The target is CpdA, a bacterial 3',5'-cyclic adenosine monophosphate phosphodiesterase: MIYFTSDTHFCHSNVINLCERPFKSVHHMNNTLIHNWNAYVTKRDEIYILGDFLYRGTGQDANQILHRLNGKKFLIRGNHDKFLNDPEFDTSMFEWVKDYYEMDYQKQKIVMFHYPILEWQGYFRDSIHLYGHVHNASKDPEQLKRLSVLGSRAINVGVDVNNFFPVSINDILRKAQR

The starting design is a 64-residue minibinder: MDEYLKEFESLSPEESKRVYEELKKAFKEAGSKVVVRPGRKYPAIIMSEDPKDVEIIRKVLEER

Predicted complex (target, then binder):
């Protein structure tokens, strides 16, 4: 199975207040995110992380969290993933790290980038765009209006708009048809 | 709240399905904002700090 997530912000205590996340502490948040990830993702599954995986933690914090997370992990770099530069971070925890990725799944092209793209590769050929970065855009009417222009084939996979669960490829395909 | 996460993680596949369905029903009946999903192995849940929601979780787990 293939899964997608974004903007977990592991170790980032301030994100709880900034995004109104329903957690008491960074510890509570980290454990809940791990629990929910592992409820779906097995060690045989793939998960694509569309950036902002961990912020304010160390490379060792990233190692410990990634060790607890199931699956083959692919990172599309966000704007806060500075842990990647920590010498103590084990880069082998990810299968790869890229800034941009295009997947072909059963003749469906899926374009992945941390930021929402206005007109992505294959836009006129029904390609799907996955993004993160914008968190709870639904709480800001002006931002929600701007994002609605992208249509149903542009999908926010961030935890803040997905009840802190990863999103399956099957869910993505269903959302794109709406 | 970590304690019941570990308890969820220890459920059998059959127990997980029953626990999910009972939690979904109980939270709906209580008017709770808790979100629960079935998961592939065990229920996934947004944790609640409300003692009433925690009590619902404990009762369902005890009756499994």
């Amino acid at each position: 199975m293939i899964y997608f997530t974004s903007d977990t912000h592991f170790c980032h205590s301030n994100v709880i207040n900034l995004c109104e996340r329903p957690f008491k502490s960074v510890h509570h948040m980290n454990n809940t995110l791990i629990h929910n990830w592992n409820a779906y993702v097995t060690k045989r599954d793939e998960i694509y992380i569309l950036g902002d995986f961990l912020y304010r933690g160390t490379g060792q914090d990233a190692n410990q969290i990634l060790h607890r997370l199931n699956g083959k992990k692919f990172l599309i770099r966000g704007n806060h993933d500075k842990f990647l530069n920590d010498p103590e971070f084990d880069t082998s925890m990810f299968e790869w790290v890229k800034d941009y990725y295009e997947m072909d799944y059963q003749k469906q092209k899926i374009v992945m980038f941390h930021y929402p793209i206005l007109e992505w590769q294959g836009y006129f050929r029904d390609s799907i765009h996955l993004y993160g970065h914008v968190h709870n855009a639904s709480k800001d009417p002006e931002q929600l209006k701007r994002l609605s222009v992208l249509g149903s084939r542009a999908i926010n996979v961030g935890v803040d708009v997905n009840n802190f669960f990863p999103v399956s490829i099957n869910d993505i395909l269903r959302k794109a048809q709406r | 709240m970590d304690e019941y996460l570990k308890e969820f993680e220890s459920l059998s596949p059959e127990e997980s399905k029953r626990v999910y369905e009972e939690l979904k029903k109980a939270f709906k009946e209580a008017g709770s904002k808790v979100v629960v999903r079935p998961g592939r192995k065990y229920p996934a849940i947004i944790m609640s700090e409300d003692p009433k929601d925690v009590e619902i979780i404990r009762k369902v787990l005890e009756e499994r």

The site centres on a helical stretch of CpdA that presents H28, N31, T32, H35, N36, N38, A39 and Y40. Nearby target loops contribute P22, F23 and K24, along with N163, F164 and F165, while the target's Y3 and D45 add polar groups. The binder meets this surface with its first helix, two strands and their adjoining loops. All structures and binding effects here, however plausible, are computed rather than measured.

## Variant 1: I46V and S48Y

The binder changes from I to V at position 46, in its second strand, and from S to Y at position 48, in the following loop. Predicted affinity increases greatly over the starting design.

I46 rests against the target's P22, N163 and F164. The smaller valine keeps P22 and F164, gives up N163, and adds F23 and F165. S48 has no stable partner, whereas tyrosine reaches the target's P22, F23 and K24. The binder's E49 also gains hydrogen bonds to the target's K24 and H28, as its M47 eases away from H28.

Better coverage of the nonpolar proline and phenylalanine patch is a plausible explanation, though neither mutation can be credited alone. Both are carried forward in what is now the current lead.

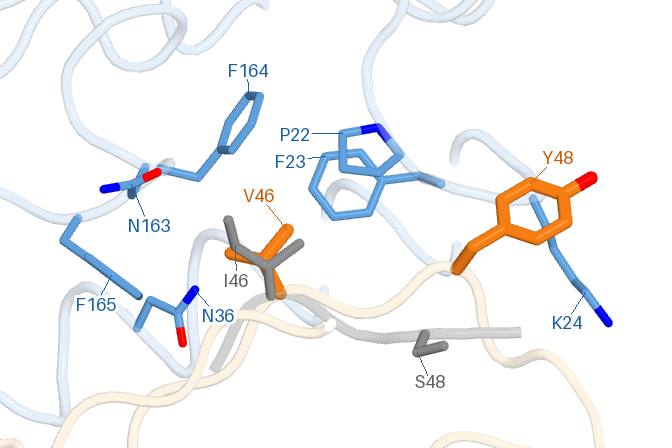
I46V and S48Y, with old side chains in gray, new ones in orange, and target residues including P22, F23, K24, F164 and F165 in blue. The close-ups each come from a single predicted structure, whose polar contacts are dashed; the text goes by what most predictions agree on, which may be fewer bonds.

## Variant 2: Y4L

Changing Y to L at position 4, in the binder's first helix, is predicted to weaken binding substantially. Tyrosine only grazes the target's H28, and leucine makes no lasting contact. The binder's E49 also loses its hydrogen bond and packing with H28, so the tyrosine may help organize this corner of the interface. Y4 stays.

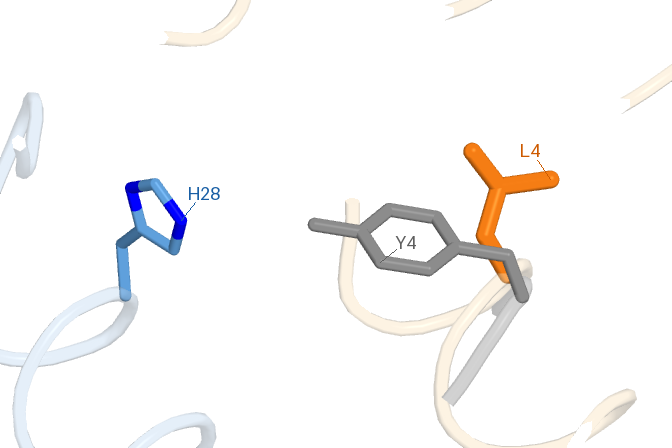
Y4L beside the target's H28.

## Variant 3: R37L and Y42N

This variant pairs R to L at position 37, in the first strand, with Y to N at position 42, in the loop between the strands. It underperforms the current lead in silico by a wide margin.

In the lead, R37 lies against the target's F165. Y42 fits against the target's H35, N38 and A39 and hydrogen bonds to the backbone of H35 and A39. The variant cannot be placed reliably, so its contacts are unknown. Asparagine may be too short to stand in for tyrosine, but the effects of the two mutations cannot be separated, and neither is kept.

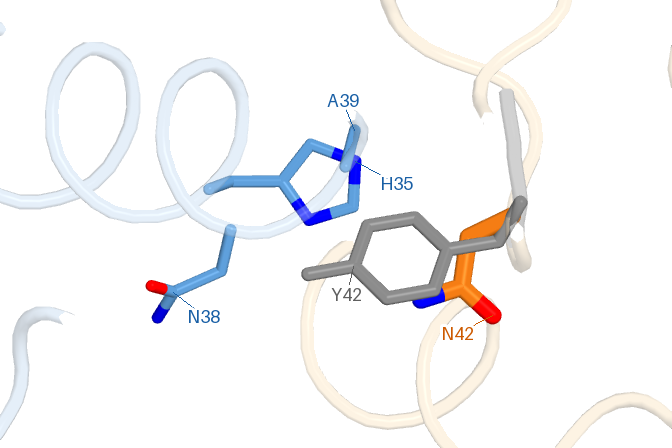
Y42N with the target's H35, N38 and A39.

## Variant 4: L5E

The mutation from L to E at position 5, in the first helix, is computed to be strongly unfavorable. Leucine sits against N31 and H35, a turn apart on the target helix. With glutamate, no dependable binding arrangement emerges. A likely cost is that a charged group would have to shed water to occupy the place of a nonpolar side chain. The lead keeps L5.

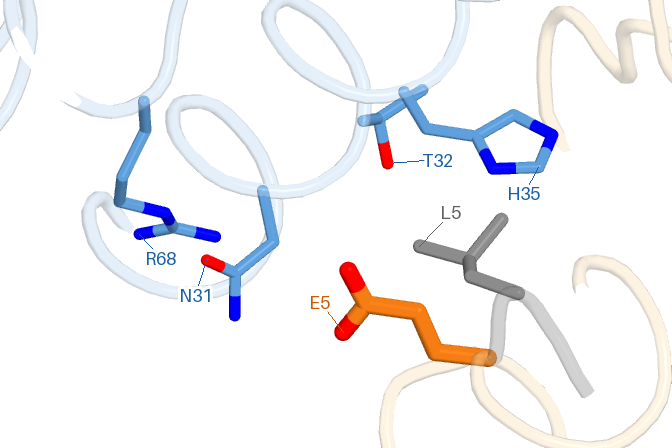
L5E laid onto the earlier design's pose, near the target's N31, T32, H35 and R68.

## Variant 5: A44K

With A to K at position 44, in the second strand, predicted affinity decreases sharply. Alanine's methyl group tucks against the target's N36 and F165, right beside the hydrogen bond from the binder's I45 backbone to N36. The lysine variant's placement is uncertain, but a long, charged side chain probably does not fit where the chains approach so closely. Alanine is retained.

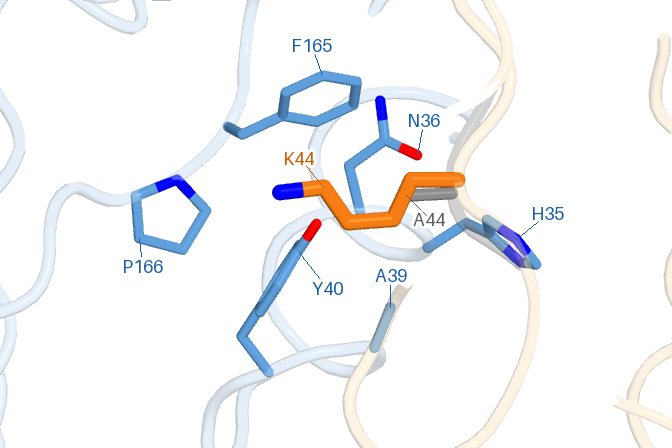
A44K overlaid on the earlier design's pose, among target residues including N36, A39, Y40 and F165.

## Variant 6: R40V

Going from R to V at position 40, in the loop between the strands, is predicted to weaken binding greatly. Arginine forms a salt bridge with the target's D45, hydrogen bonds to its Y3 and the backbone of its Y40, and leans against Y40.

Valine preserves the packing with the target's Y40 and a backbone-to-backbone hydrogen bond with A39, but loses the polar side-chain interactions. Farther away, the binder's E49 loses its backbone hydrogen bond to the target's K24. Arginine's reach and charged tip appear to matter here, and R40 stays.

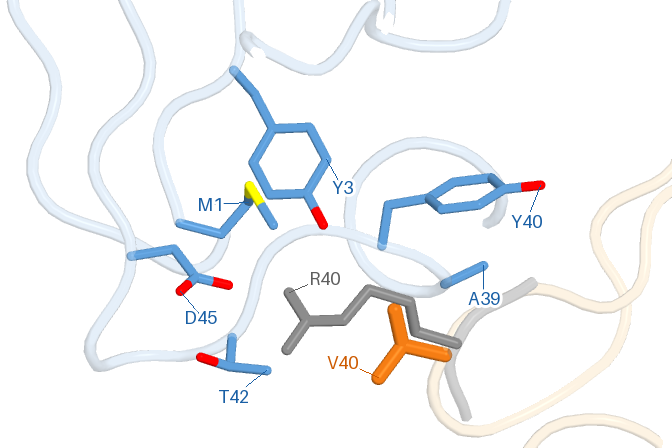
R40V with target residues including Y3, A39, Y40 and D45.

## Variant 7: L5Q and R40H

Here L to Q at position 5 accompanies R to H at position 40. The pair is computed to be highly unfavorable and is dropped.

The model gives no trustworthy complex to compare with the lead. Glutamine puts a polar amide where leucine meets the target's N31 and H35. Histidine, shorter than arginine and mostly neutral, seems unlikely to sustain the salt bridge to the target's D45. Either change, or both, could be responsible.

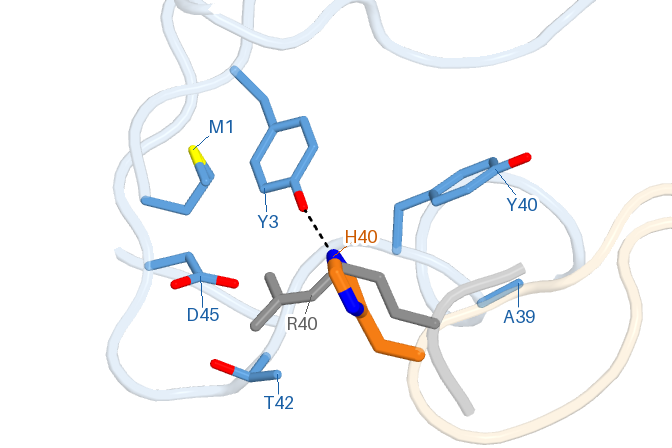
R40H near the target's Y3, A39, Y40 and D45.

## Variant 8: R40F and V46Y

Two aromatic side chains enter together, through R to F at position 40 and V to Y at position 46. Predicted affinity decreases steeply, and the lead is unchanged.

How this variant would sit on CpdA is unresolved. Phenylalanine cannot reproduce arginine's polar bonds with the target's Y3 and D45. Tyrosine may crowd the space that valine occupies among the target's P22, F23, F164 and F165, although that mutation is not tested alone.

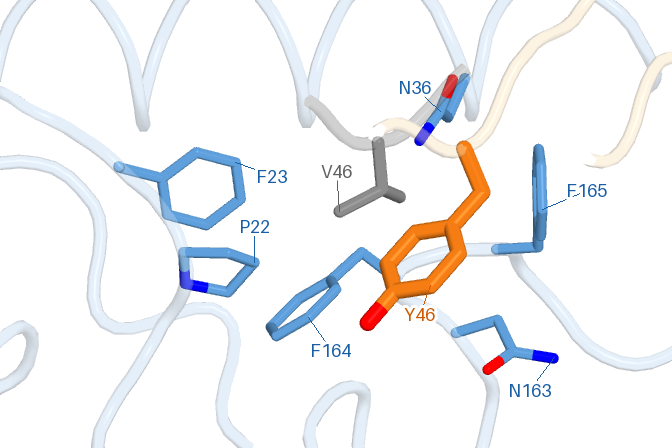
V46Y among target residues including P22, F23, F164 and F165.

## Variant 9: E22R

Switching E to R at position 22, in the binder's second helix, is predicted to strengthen binding. Neither side chain makes a persistent contact with CpdA. The contact that does appear is elsewhere, a hydrogen bond between the binder's Y4 and the target's H28.

Reversing a charge could alter long-range electrostatics or subtly adjust the binder's fold, but the contacts offer no direct explanation. This variant becomes the current lead, carrying R22 along with V46 and Y48.

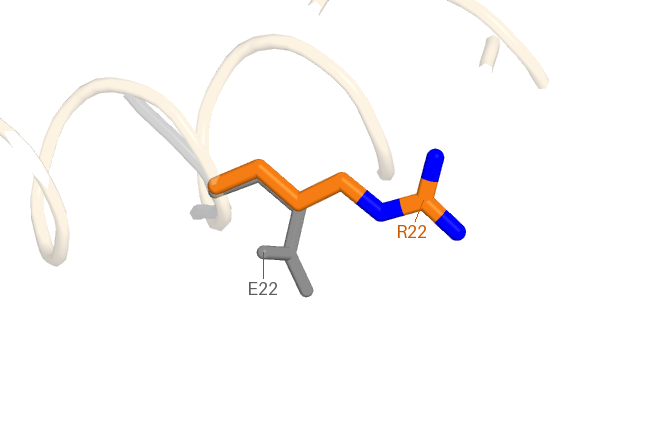
E22R, with no target residue close enough to be drawn.

## Variant 10: M47D

The variant with M to D at position 47, just after the second strand, markedly underperforms the new lead in silico. Methionine brushes the target's P22, F23 and H28, and aspartate retains light contact with P22 and H28.

The clearer losses are at other binder positions: V46 and Y48 both stop packing against the target's F23, and Y4 loses its hydrogen bond to H28. A short, charged residue may unsettle the segment that covers the nonpolar patch. M47 remains.

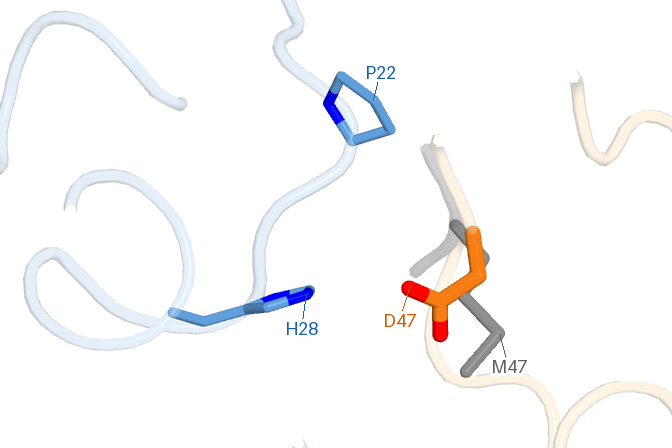
M47D beside the target's P22 and H28.

## Variant 11: Y42H

A change from Y to H at position 42 is computed to be very unfavorable. Histidine still lies against the target's H35 and A39, but lacks tyrosine's hydrogen bonds to their backbone and its contact with N38. The bond from the binder's Y4 to the target's H28 also disappears. An aromatic ring alone seems insufficient, perhaps because the smaller one cannot reach the same partners. The mutation is discarded.

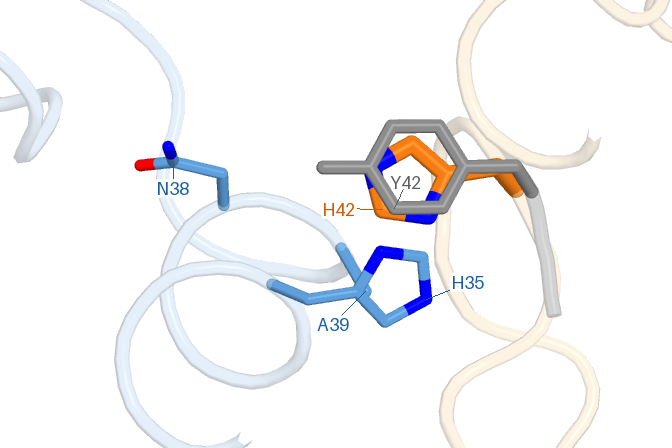
Y42H alongside the target's H35, N38 and A39.

## Variant 12: Y42K

Mutating Y to K at position 42 is predicted to weaken binding considerably. Lysine covers the same target residues as tyrosine, H35, N38 and A39, without the hydrogen bonds to the backbone. Meanwhile, the binder's M1 gains contact with the target's K24 and H28, and its E9 loses packing against H35.

Histidine and lysine both retain packing while losing those hydrogen bonds, which suggests that tyrosine's hydroxyl, positioned by a rigid ring, is important. The lead keeps Y42.

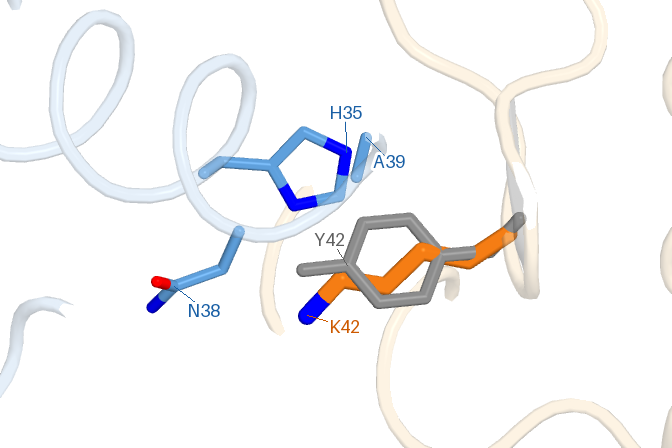
Y42K next to the target's H35, N38 and A39.

## Variant 13: F8Q and R40Y

This variant combines F to Q at position 8, in the first helix, with R to Y at position 40. It underperforms heavily in silico, and neither mutation is adopted.

In the lead, F8 rests against the target's H35 and R40 pairs with the target's D45. The variant has no well-defined bound position. Losing an aromatic contact or a salt bridge could each be costly, and their shares are unknown.

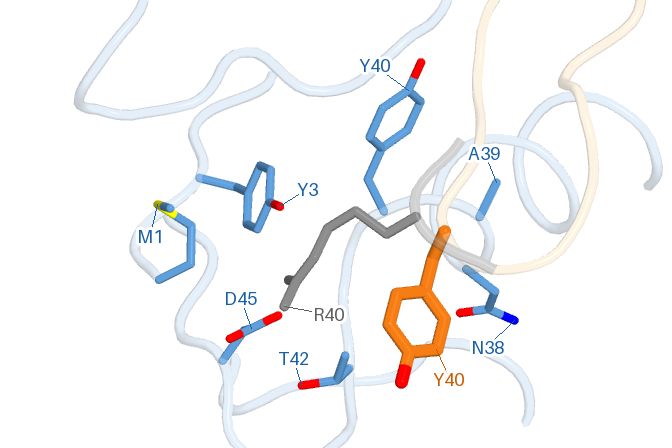
R40Y laid onto the earlier design's pose, with target residues including Y3, A39, Y40 and D45.

## Variant 14: M47K

After M to K at position 47, predicted affinity decreases greatly. Methionine's contacts with the target's P22, F23 and H28 are slight, and the lysine complex is too uncertain to interpret. Since both a negative and a positive residue fare poorly here, the position may need an uncharged, nonpolar side chain, possibly to support the local fold. Methionine stays.

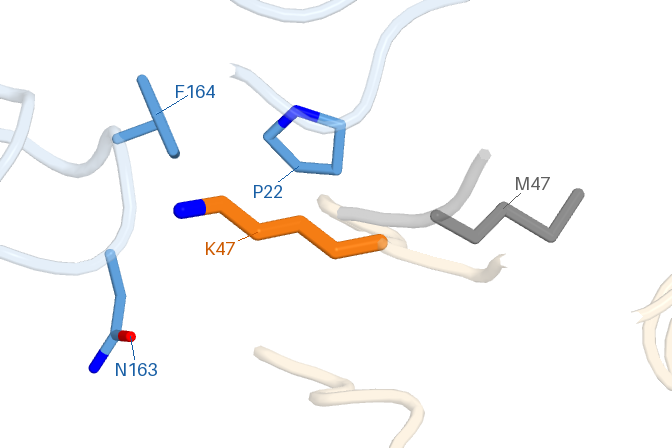
M47K overlaid on the earlier design's pose, near the target's P22, N163 and F164.

## Variant 15: P43Q

The mutation from P to Q at position 43, in the loop leading into the second strand, is computed to be strongly unfavorable. Proline's backbone hydrogen bonds to the target's H35, while the glutamine variant yields no reliable geometry. Glutamine has the same backbone carbonyl, so proline's value may lie in stiffening the loop that presents the binder's R40 and Y42. P43 is kept.

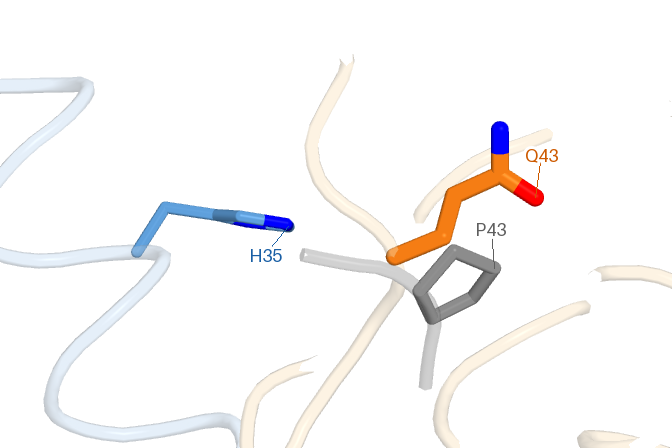
P43Q laid onto the earlier design's pose, beside the target's H35.

## The final design

The best design overall is variant 9, which carries E22R, I46V and S48Y: MDEYLKEFESLSPEESKRVYERLKKAFKEAGSKVVVRPGRKYPAIVMYEDPKDVEIIRKVLEER

Its predicted affinity is far higher than that of the starting design, and its interface is modelled with confidence.

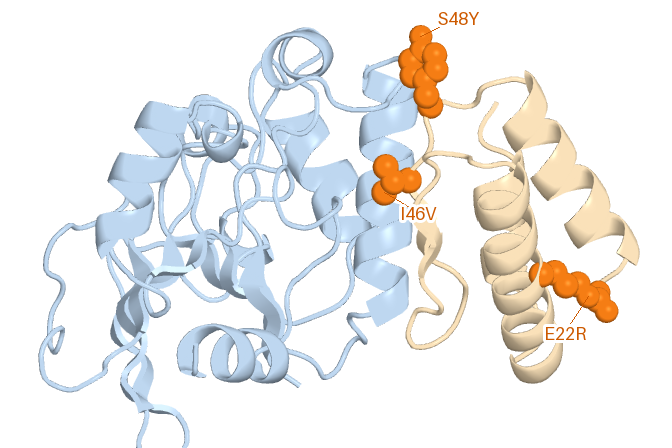
The whole final complex, with the target in pale blue, the binder in pale orange, and side chains that differ from the start as orange spheres.

## What CpdA wants from a binder

The predictions favor specific polar contacts from the loop between the binder's strands. Arginine at position 40 reaches the target's D45 and Y3, tyrosine at 42 bonds to the backbone of the target helix, and proline at 43 probably holds them in place.

Around that loop, they favor well-fitted nonpolar contacts. Leucine at 5 and phenylalanine at 8 cover the target's H35, and a small alanine at 44 fits against its N36 and F165. Valine at 46 and tyrosine at 48 together cover the target patch around P22 and F23. The evidence for positions 8, 46 and 48 comes only from paired mutations. Tyrosine at 4, methionine at 47 and arginine at 22 are also preferred, despite limited or absent direct contact.

For predicted binding, the changes to avoid are an acidic residue at binder position 5, a long charged one at 44, either charge at 47, and replacements at 40 or 42 that keep the packing but give up the side-chain hydrogen bonds.